The target was an addiction module protein from Micrococcaceae, or possibly one domain of it. Its site was a helical surface mixing hydrophobic and acidic side chains, and the binder was a nanobody (VHH).

Target sequence: MNSSKLNHYLNDPRGPEEVLPILTAEDLANLLDALYRNLDTPEPEFGAQAWYEMAVEESCRRSAASPDGAAHGVA

Starting nanobody: EVQLVESGGGVVQPGGSLRLSCAASGFPLNVARLYWYRQAAGIERELIASIRISGVTDYVDSVKGRFTISRDNSENTMYLQMNSLRAEDTGLYYCAATRFRLRGKLVYWGQGTLVTVSS

Folding the sequences together gives this model.
């Protein structure tokens, strides 16, 4: 996912609460990776941290896991 | 508590194969960037393979085509399939993971598993 597509998510007026639940598994994984890469720069985009945290929680919700919970069986 | 535990190391002849495992607990692997490093005696750890959250993989040239990194989210385990092993592949193999939390970037390391390639 390029930075232009990441900015489309970050600027979506619906926000992460409405966008994240409707993403396919592939799109969620790609968005998570793009957010990780953006956060791993000297000047992350505004809102990237919040989107990242909520994307992690959505990924965990789909697998019935906790972001800091037991990884075994993740469900 | 986060833990990464490698297994699958051993002694193998040149041309042989091994499969390393890295079992994770305390976080789901699919929210982290994952890595395999190796360390031969007397030199620094070398990154040899990585897998992004997206599933995109990357390899150093010396292992490309011989080693395959993968992950199984249902078992929360990462793997390194090593084929066509050579003497220069001998060393300690470490898994690592990086993720972001409110405290910034976090780095986790396993304890290492020994791979010896000898005739």
């Amino acid at each position: 996912m390029n930075s232009s597509k990441l900015n489309h998510y970050l600027n979506d007026p619906r926000g992460p609460e409405e966008v994240l639940p409707i993403l396919t598994a592939e799109d969620l994984a790609n968005l998570l990776d793009a957010l990780y890469r953006n956060l791993d720069t000297p000047e992350p985009e505004f809102g990237a941290q919040a989107w990242y945290e909520m994307a992690v929680e959505e990924s965990c919700r789909r697998s019935a896991a906790s972001p800091d919970g037991a990884a075994h069986g993740v469900a | 508590e986060v833990q990464l535990v490698e297994s699958g190391g051993g002694v193998v002849q040149p041309g042989g194969s091994l499969r390393l495992s890295c079992a994770a607990s305390g976080f789901p692997l699919n929210v982290a960037r994952l890595y395999w490093y190796r360390q031969a005696a007397g030199i620094e750890r070398e990154l040899i393979a990585s897998i992004r959250i997206s599933g995109v993989t990357d390899y150093v040239d010396s292992v490309k085509g011989r080693f395959t990194i993968s992950r199984d989210n249902s078992e929360n385990t990462m793997y390194l399939q090593m084929n066509s092993l050579r003497a220069e592949d001998t060393g300690l193999y470490y898994c690592a993971a990086t993720r972001f939390r409110l405290r910034g970037k976090l780095v986790y390391w396993g304890q290492g598993t020994l791979v010896t390639v000898s005739s």

Residues are numbered sequentially along each chain, not by an antibody scheme. In the starting model, CDR1 lay against target V56, S59 and C60, CDR2 against target L32 and D33, and CDR3 against target L39, D40 and Y52. All three loops met target Y36, and further contacts reached target P67 and the residues beyond it. Every structure and outcome described here was computed, and none rests on a measured affinity. Mutations refer to the nanobody, and each variant was made from and compared with the working design, the best one up to that point.

In I53K+L102K, lysines replaced a CDR2 isoleucine that rested on target L32, D33 and Y36 and a CDR3 leucine that grazed target Q49 and E53. Computed binding went down sharply. The variant could not be placed reliably on the target. A charge beside target L32 may have been unfavorable, but the two mutations were not separated.

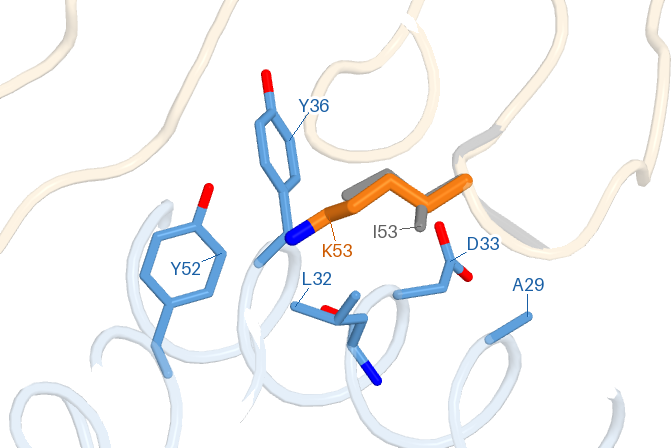
I53K is overlaid on the earlier pose, with the old side chain gray, the new one orange, and target A29, L32, D33, Y36 and Y52 blue. Dashes in these pictures mark polar contacts in a single prediction; the text counts only contacts that most of the models share.

T98G removed a CDR3 side chain that hydrogen-bonded to target Y36. It was predicted to be tolerated, without benefit, and was not kept. Glycine only brushed Y36, while the nanobody shifted and its V31 met target L32, perhaps offsetting the lost bond.

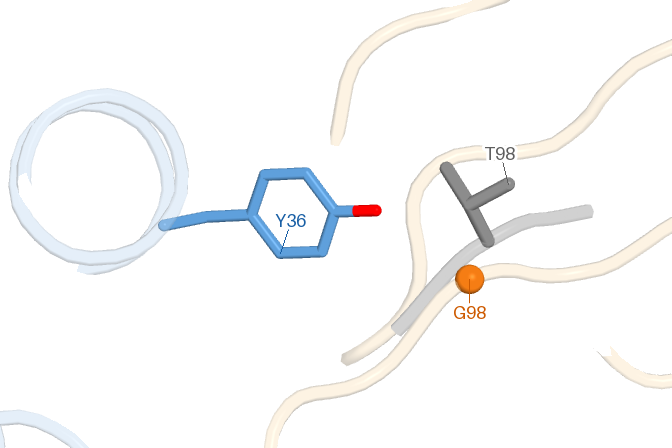
T98G is shown beside target Y36.

R101H+K105Y changed two CDR3 residues that formed salt bridges, R101 with target D68 and K105 with target D40. This variant was a poorer predicted binder. No dependable pose emerged, so the loss of charge pairing with an acidic surface is only a possible explanation.

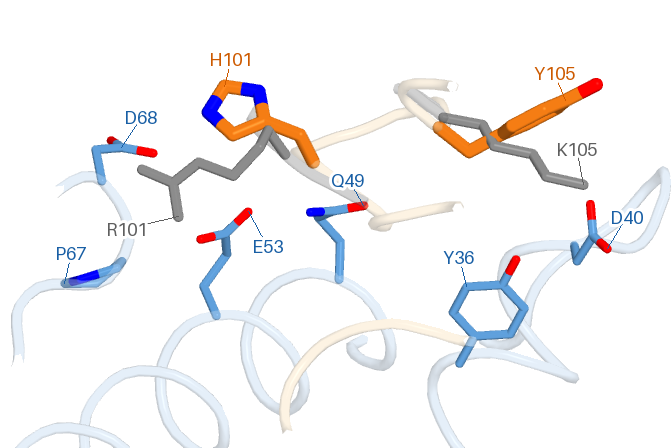
R101H+K105Y is overlaid on the earlier pose near target Y36, D40 and D68.

R101S replaced the arginine paired with target D68 and left nanobody K105 in place. The predicted effect was positive, and the variant became the working design. Serine made only glancing contact with target Q49, the pose shifted, and K105 stopped packing against target D40. The D68 salt bridge was evidently dispensable, and a small side chain may have let the loop settle better.

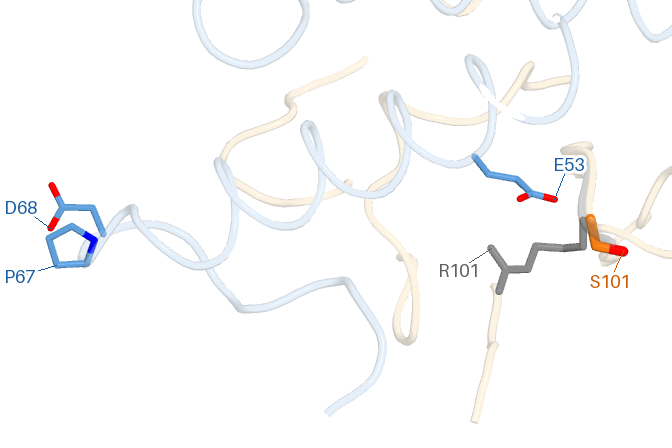
R101S is shown with target E53, P67 and D68.

Y35F+S54R altered a CDR1 tyrosine that lightly touched target Y36 and a CDR2 serine lying against target D33. The pair was predicted to be severely damaging. Arginine still met D33, but phenylalanine had no stable contact, and in the shifted pose nanobody F100 lost its backbone hydrogen bond to target Y52. Either the bulk at 54 or the missing hydroxyl at 35 could have been responsible.

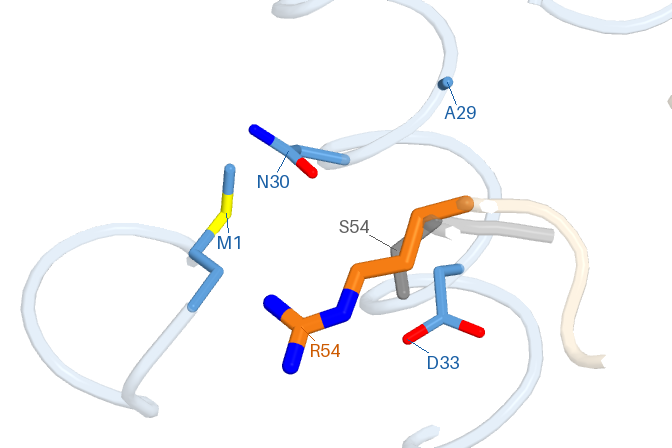
S54R is shown near target A29, N30 and D33.

I53Y+F100Y put tyrosine at two hydrophobic positions. Nanobody I53 had contacted target A29, L32, D33 and Y36, while F100 in CDR3 sat among target Y36, L39, D40 and Y52. Predicted binding weakened greatly. The model gave no trustworthy complex, though one or both sites plausibly lacked room for a larger, more polar side chain.

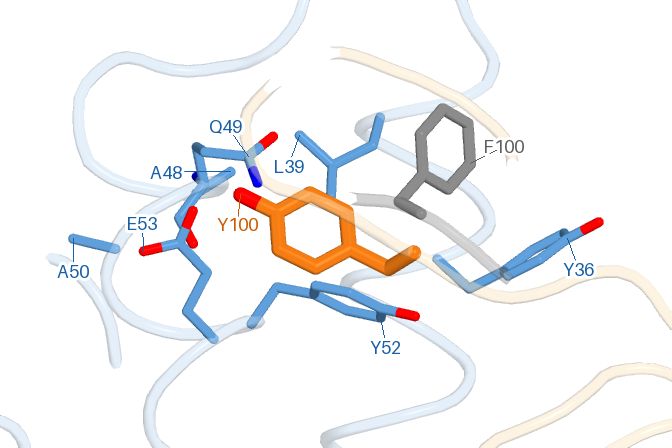
F100Y is overlaid on the earlier pose among target Y36, L39, Q49 and Y52.

S54Y+T98M enlarged the serine beside target D33 and the threonine bonded to target Y36. The predicted effect was strongly negative. The nanobody's position became uncertain, leaving no contacts to interpret. Both mutations replaced compact hydroxyl-bearing residues, so crowding was a possible cause.

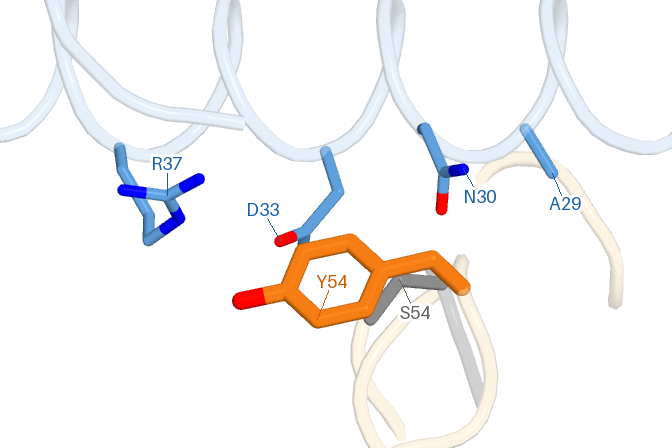
S54Y is overlaid on the earlier pose near target A29, N30, D33 and R37.

R33M replaced a CDR1 arginine that leaned on target Y36 but lay close to the like charge of target R37. Computed binding went up, and the mutation joined R101S in the working design. Methionine kept the Y36 contact, probably while relieving the repulsion. Nearby, nanobody R52 gained a salt bridge to target D33 and contact with R37, and the backbone of nanobody S54 hydrogen-bonded to D33.

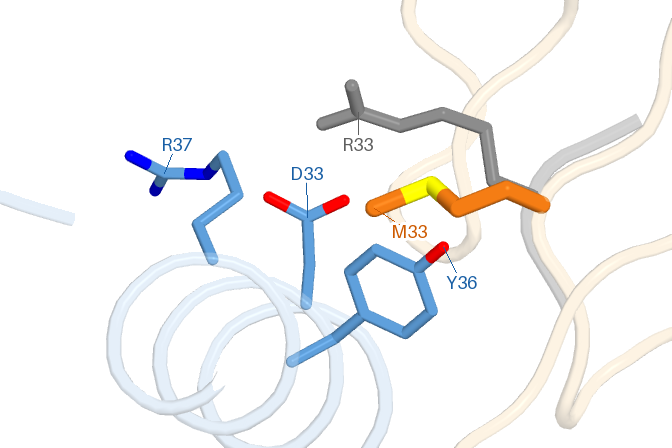
R33M is shown with target D33, Y36 and R37.

S54K+F100V changed that serine together with the phenylalanine set against target Y36, L39, D40 and Y52. The result was a much poorer predicted binder. Lysine touched target N30 and D33 without the backbone hydrogen bond, and valine lost both the D40 contact and its backbone bond to Y52. Valine may have underfilled the site, although lysine could also have contributed.

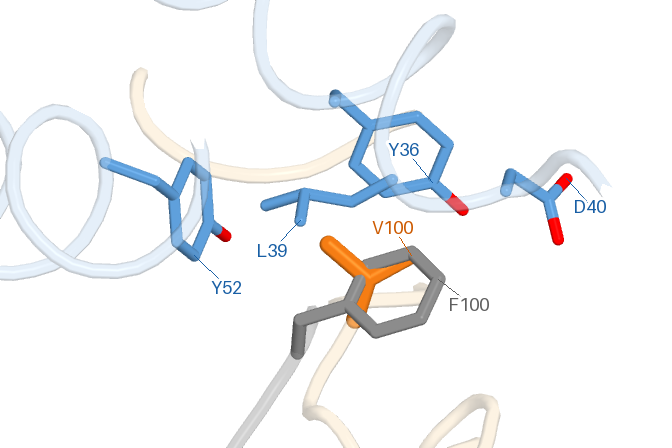
F100V is shown among target Y36, L39, D40 and Y52.

T98W+S101H introduced rings where threonine had bonded to target Y36 and serine had skimmed target Q49. The combination was predicted to weaken binding greatly. No reliable arrangement of the two proteins was found, and the added bulk may not have fitted on either side of nanobody F100.

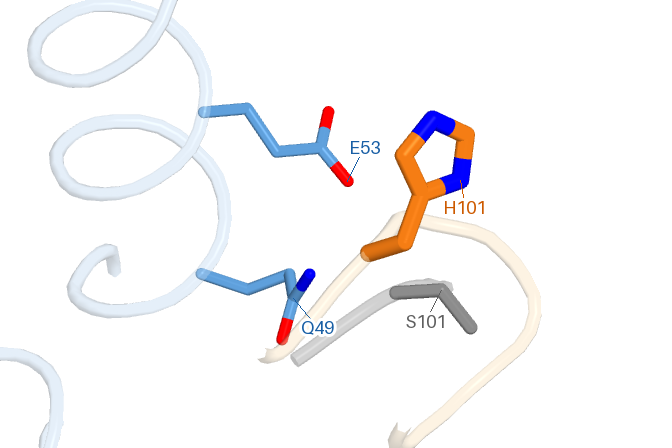
S101H is shown near target Q49 and E53.

G26Q added a side chain to a CDR1 glycine whose backbone hydrogen-bonded to that of target G73. Computed binding was essentially unchanged, and the working design stayed as it was. Glutamine made no lasting contact, suggesting that this peripheral bond contributed little.

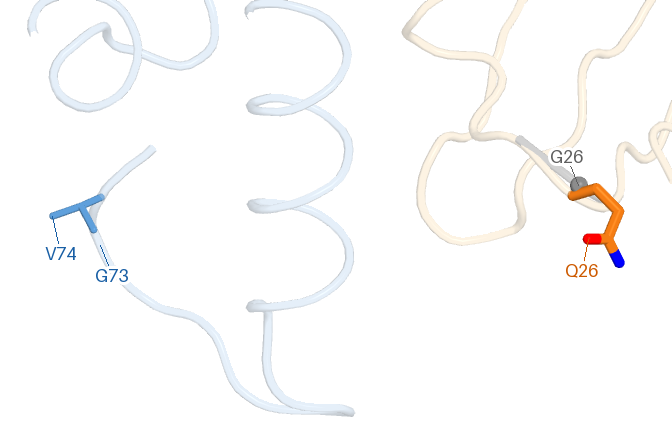
G26Q is shown with target G73 and V74.

In R52T+L102Q, the outgoing CDR2 arginine had paired with target D33 while lying against the positive target R37, and the leucine had rested on target Q49 and E53. The pair was predicted to be advantageous, and both mutations were carried forward. Threonine hydrogen-bonded to D33 and glutamine to E53. Nanobody S54 gained contact with target A29 and N30, while I53 packed less widely. Neutral hydrogen-bond donors probably suited these acidic residues without repelling R37, but neither mutation could be credited alone.

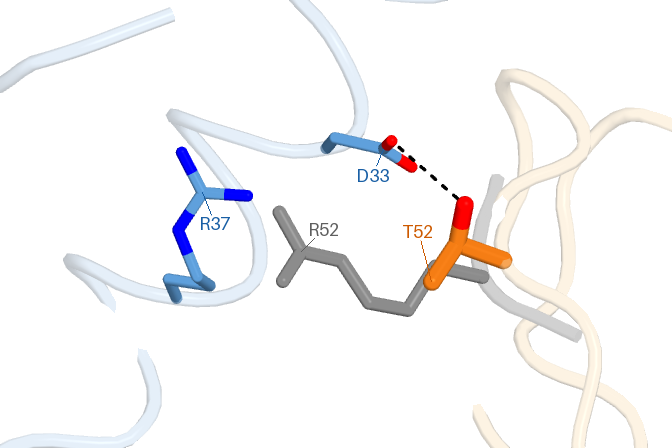
R52T is shown beside target D33 and R37.

T98D placed a carboxylate where threonine both touched and hydrogen-bonded to target Y36. The predicted effect was neutral, so the variant was set aside. Aspartate preserved both interactions, and nanobody Y35 and K105 also bonded to Y36, showing that extra hydrogen bonds need not improve a prediction.

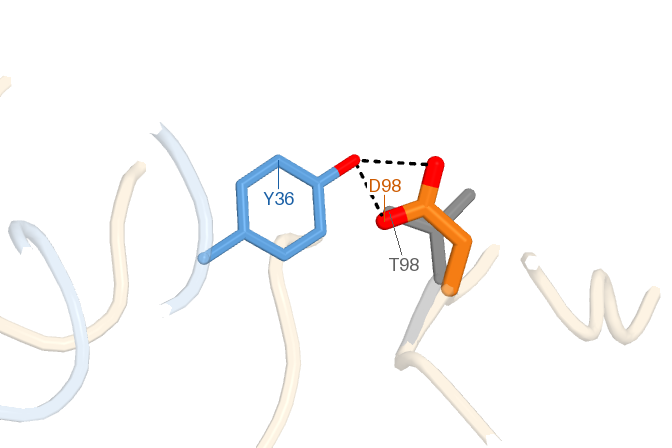
T98D is shown against target Y36.

A32V+T98D combined the same change beside target Y36 with mutation of a CDR1 alanine that had no consistent target contact. It was predicted to strengthen binding and became the working design. Valine likewise made no steady contact, while nanobody D98 and Y35 bonded to Y36. Nanobody P28 reached target S63, and nanobody N30 bonded to the backbone of target S59. Because T98D alone had been neutral, A32V appeared to make the difference, by itself or with the aspartate, perhaps by shaping CDR1 from within.

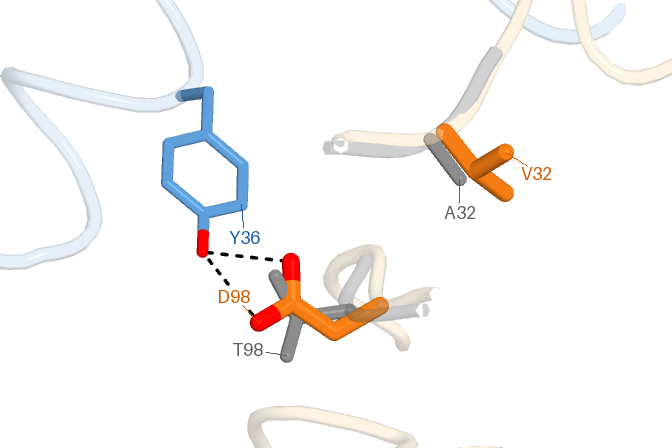
A32V+T98D is shown with target Y36.

I53L exchanged the isoleucine lying on target A29 and L32 for its isomer. Computed binding fell steeply. Leucine retained the L32 contact and a backbone bond to target D33 but no longer reached A29. In CDR1, N30 lost its bond to the target S59 backbone and M33 its contact with D33. Side-chain shape, and not just hydrophobicity, therefore seemed important here.

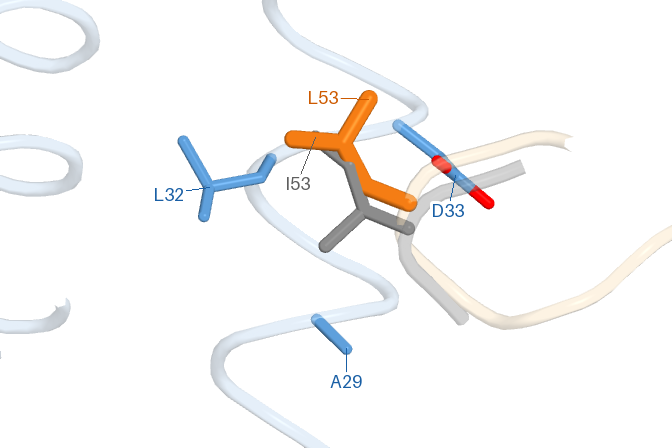
I53L is shown near target A29, L32 and D33.

N30S shortened the CDR1 asparagine that hydrogen-bonded to target S63 and the backbone of target S59. The mutation was predicted to be tolerated but brought no gain and was not adopted. Serine bonded to both target residues, so either small polar side chain apparently served.

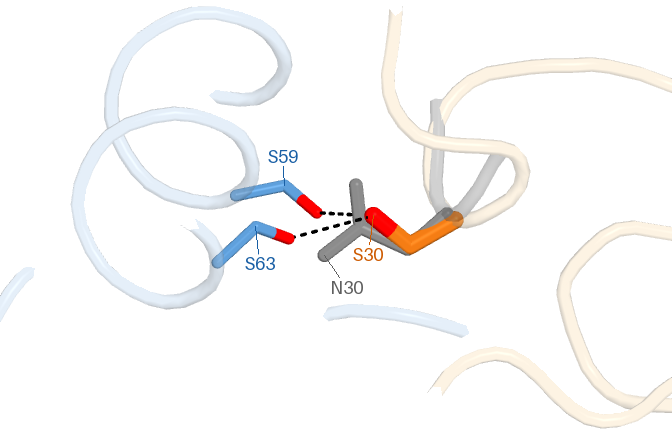
N30S is shown with target S59 and S63.

F27W+F100R replaced a CDR1 phenylalanine that by then had no persistent contact and the CDR3 phenylalanine among target Y36, L39, D40 and Y52. The pair was predicted to be highly damaging. Tryptophan reached target V56, and arginine formed a salt bridge with D40 and a hydrogen bond to the L39 backbone. However, nanobody N30, Y35 and S101 lost hydrogen bonds to target S59, Y36 and Q49, respectively. The new contacts may have come at the expense of the overall fit, through either mutation.

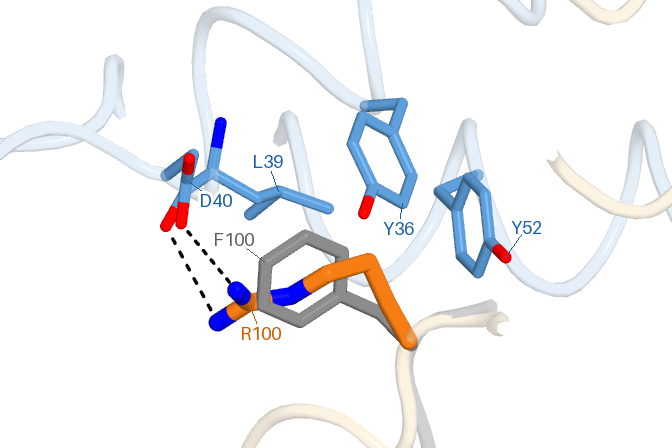
F100R is shown among target Y36, L39, D40 and Y52.

F100V+S101N changed the same CDR3 phenylalanine and the adjacent serine, whose backbone bonded to target Q49. Predicted binding dropped by a wide margin. Valine again failed to reach target D40, asparagine only grazed Q49, and nanobody Q102 packed against Q49 instead of target E53. The result was consistent with a need for the phenyl ring, without isolating it.

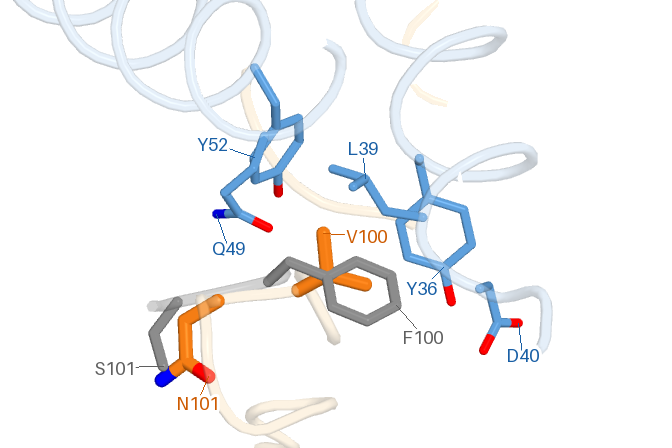
F100V+S101N is shown with target Y36, L39, D40, Q49 and Y52.

D98V substituted a nonpolar side chain for the aspartate that lay against target Y36 and hydrogen-bonded to it. Computed binding went down, and aspartate was retained. Valine still touched Y36, but nanobody positions 35, 98 and 105 all lost their hydrogen bonds to it. Since glycine had been tolerated in an earlier background, the cost may have come from disturbing this polar cluster more than from losing a single bond.

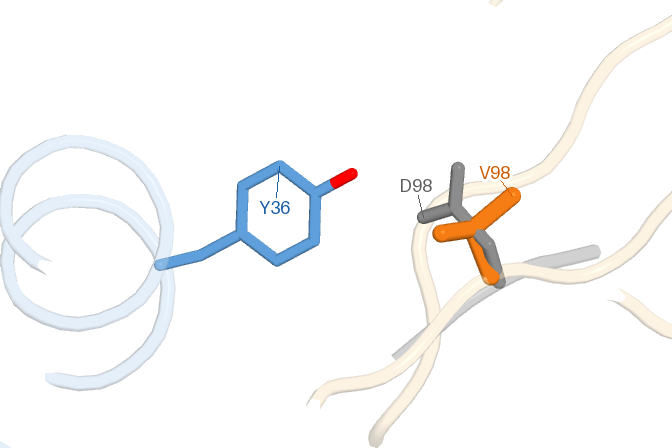
D98V is shown beside target Y36.

The best design overall was A32V+R33M+R52T+T98D+R101S+L102Q, a far better predicted binder than the starting nanobody, with a confidently modelled interface.

Final nanobody: EVQLVESGGGVVQPGGSLRLSCAASGFPLNVVMLYWYRQAAGIERELIASITISGVTDYVDSVKGRFTISRDNSENTMYLQMNSLRAEDTGLYYCAADRFSQRGKLVYWGQGTLVTVSS

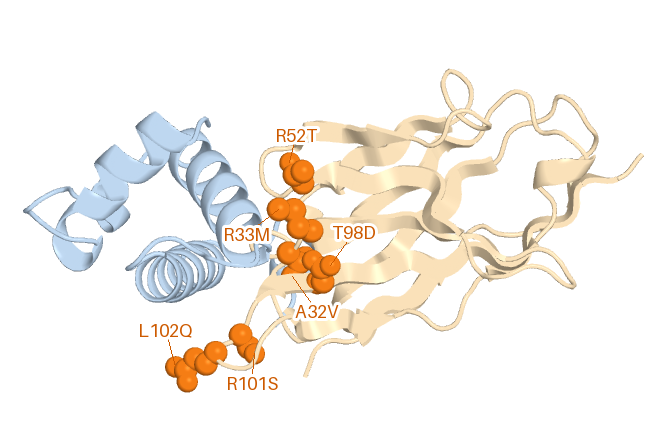
The final complex is shown with the target pale blue, the nanobody pale orange, and side chains that differ from the start as orange spheres.

The predictions favored a binder with closely fitted hydrophobic residues surrounded by compact polar ones. Nanobody I53 lay on target A29 and L32, where even leucine was a poor substitute. Nanobody F100 sat among target Y36, L39, D40 and Y52, and every variant that replaced it fared much worse, although each carried a second mutation. Target Y36 was best served by packing from nanobody M33 and hydrogen bonds from Y35, D98 and K105, with the lysine also pairing with target D40.

Around this core, the favored nanobody had T52 and S54 facing target D33, S101 and Q102 facing target Q49 and E53, asparagine or serine at 30 for target S59 and S63, and valine at 32 within CDR1. The predictions argued against positive charge close to target R37, despite the site's acidity, and against valine at nanobody position 98. On the less direct evidence of paired mutations, they also disfavored bulky replacements at nanobody positions 53, 54 and 98.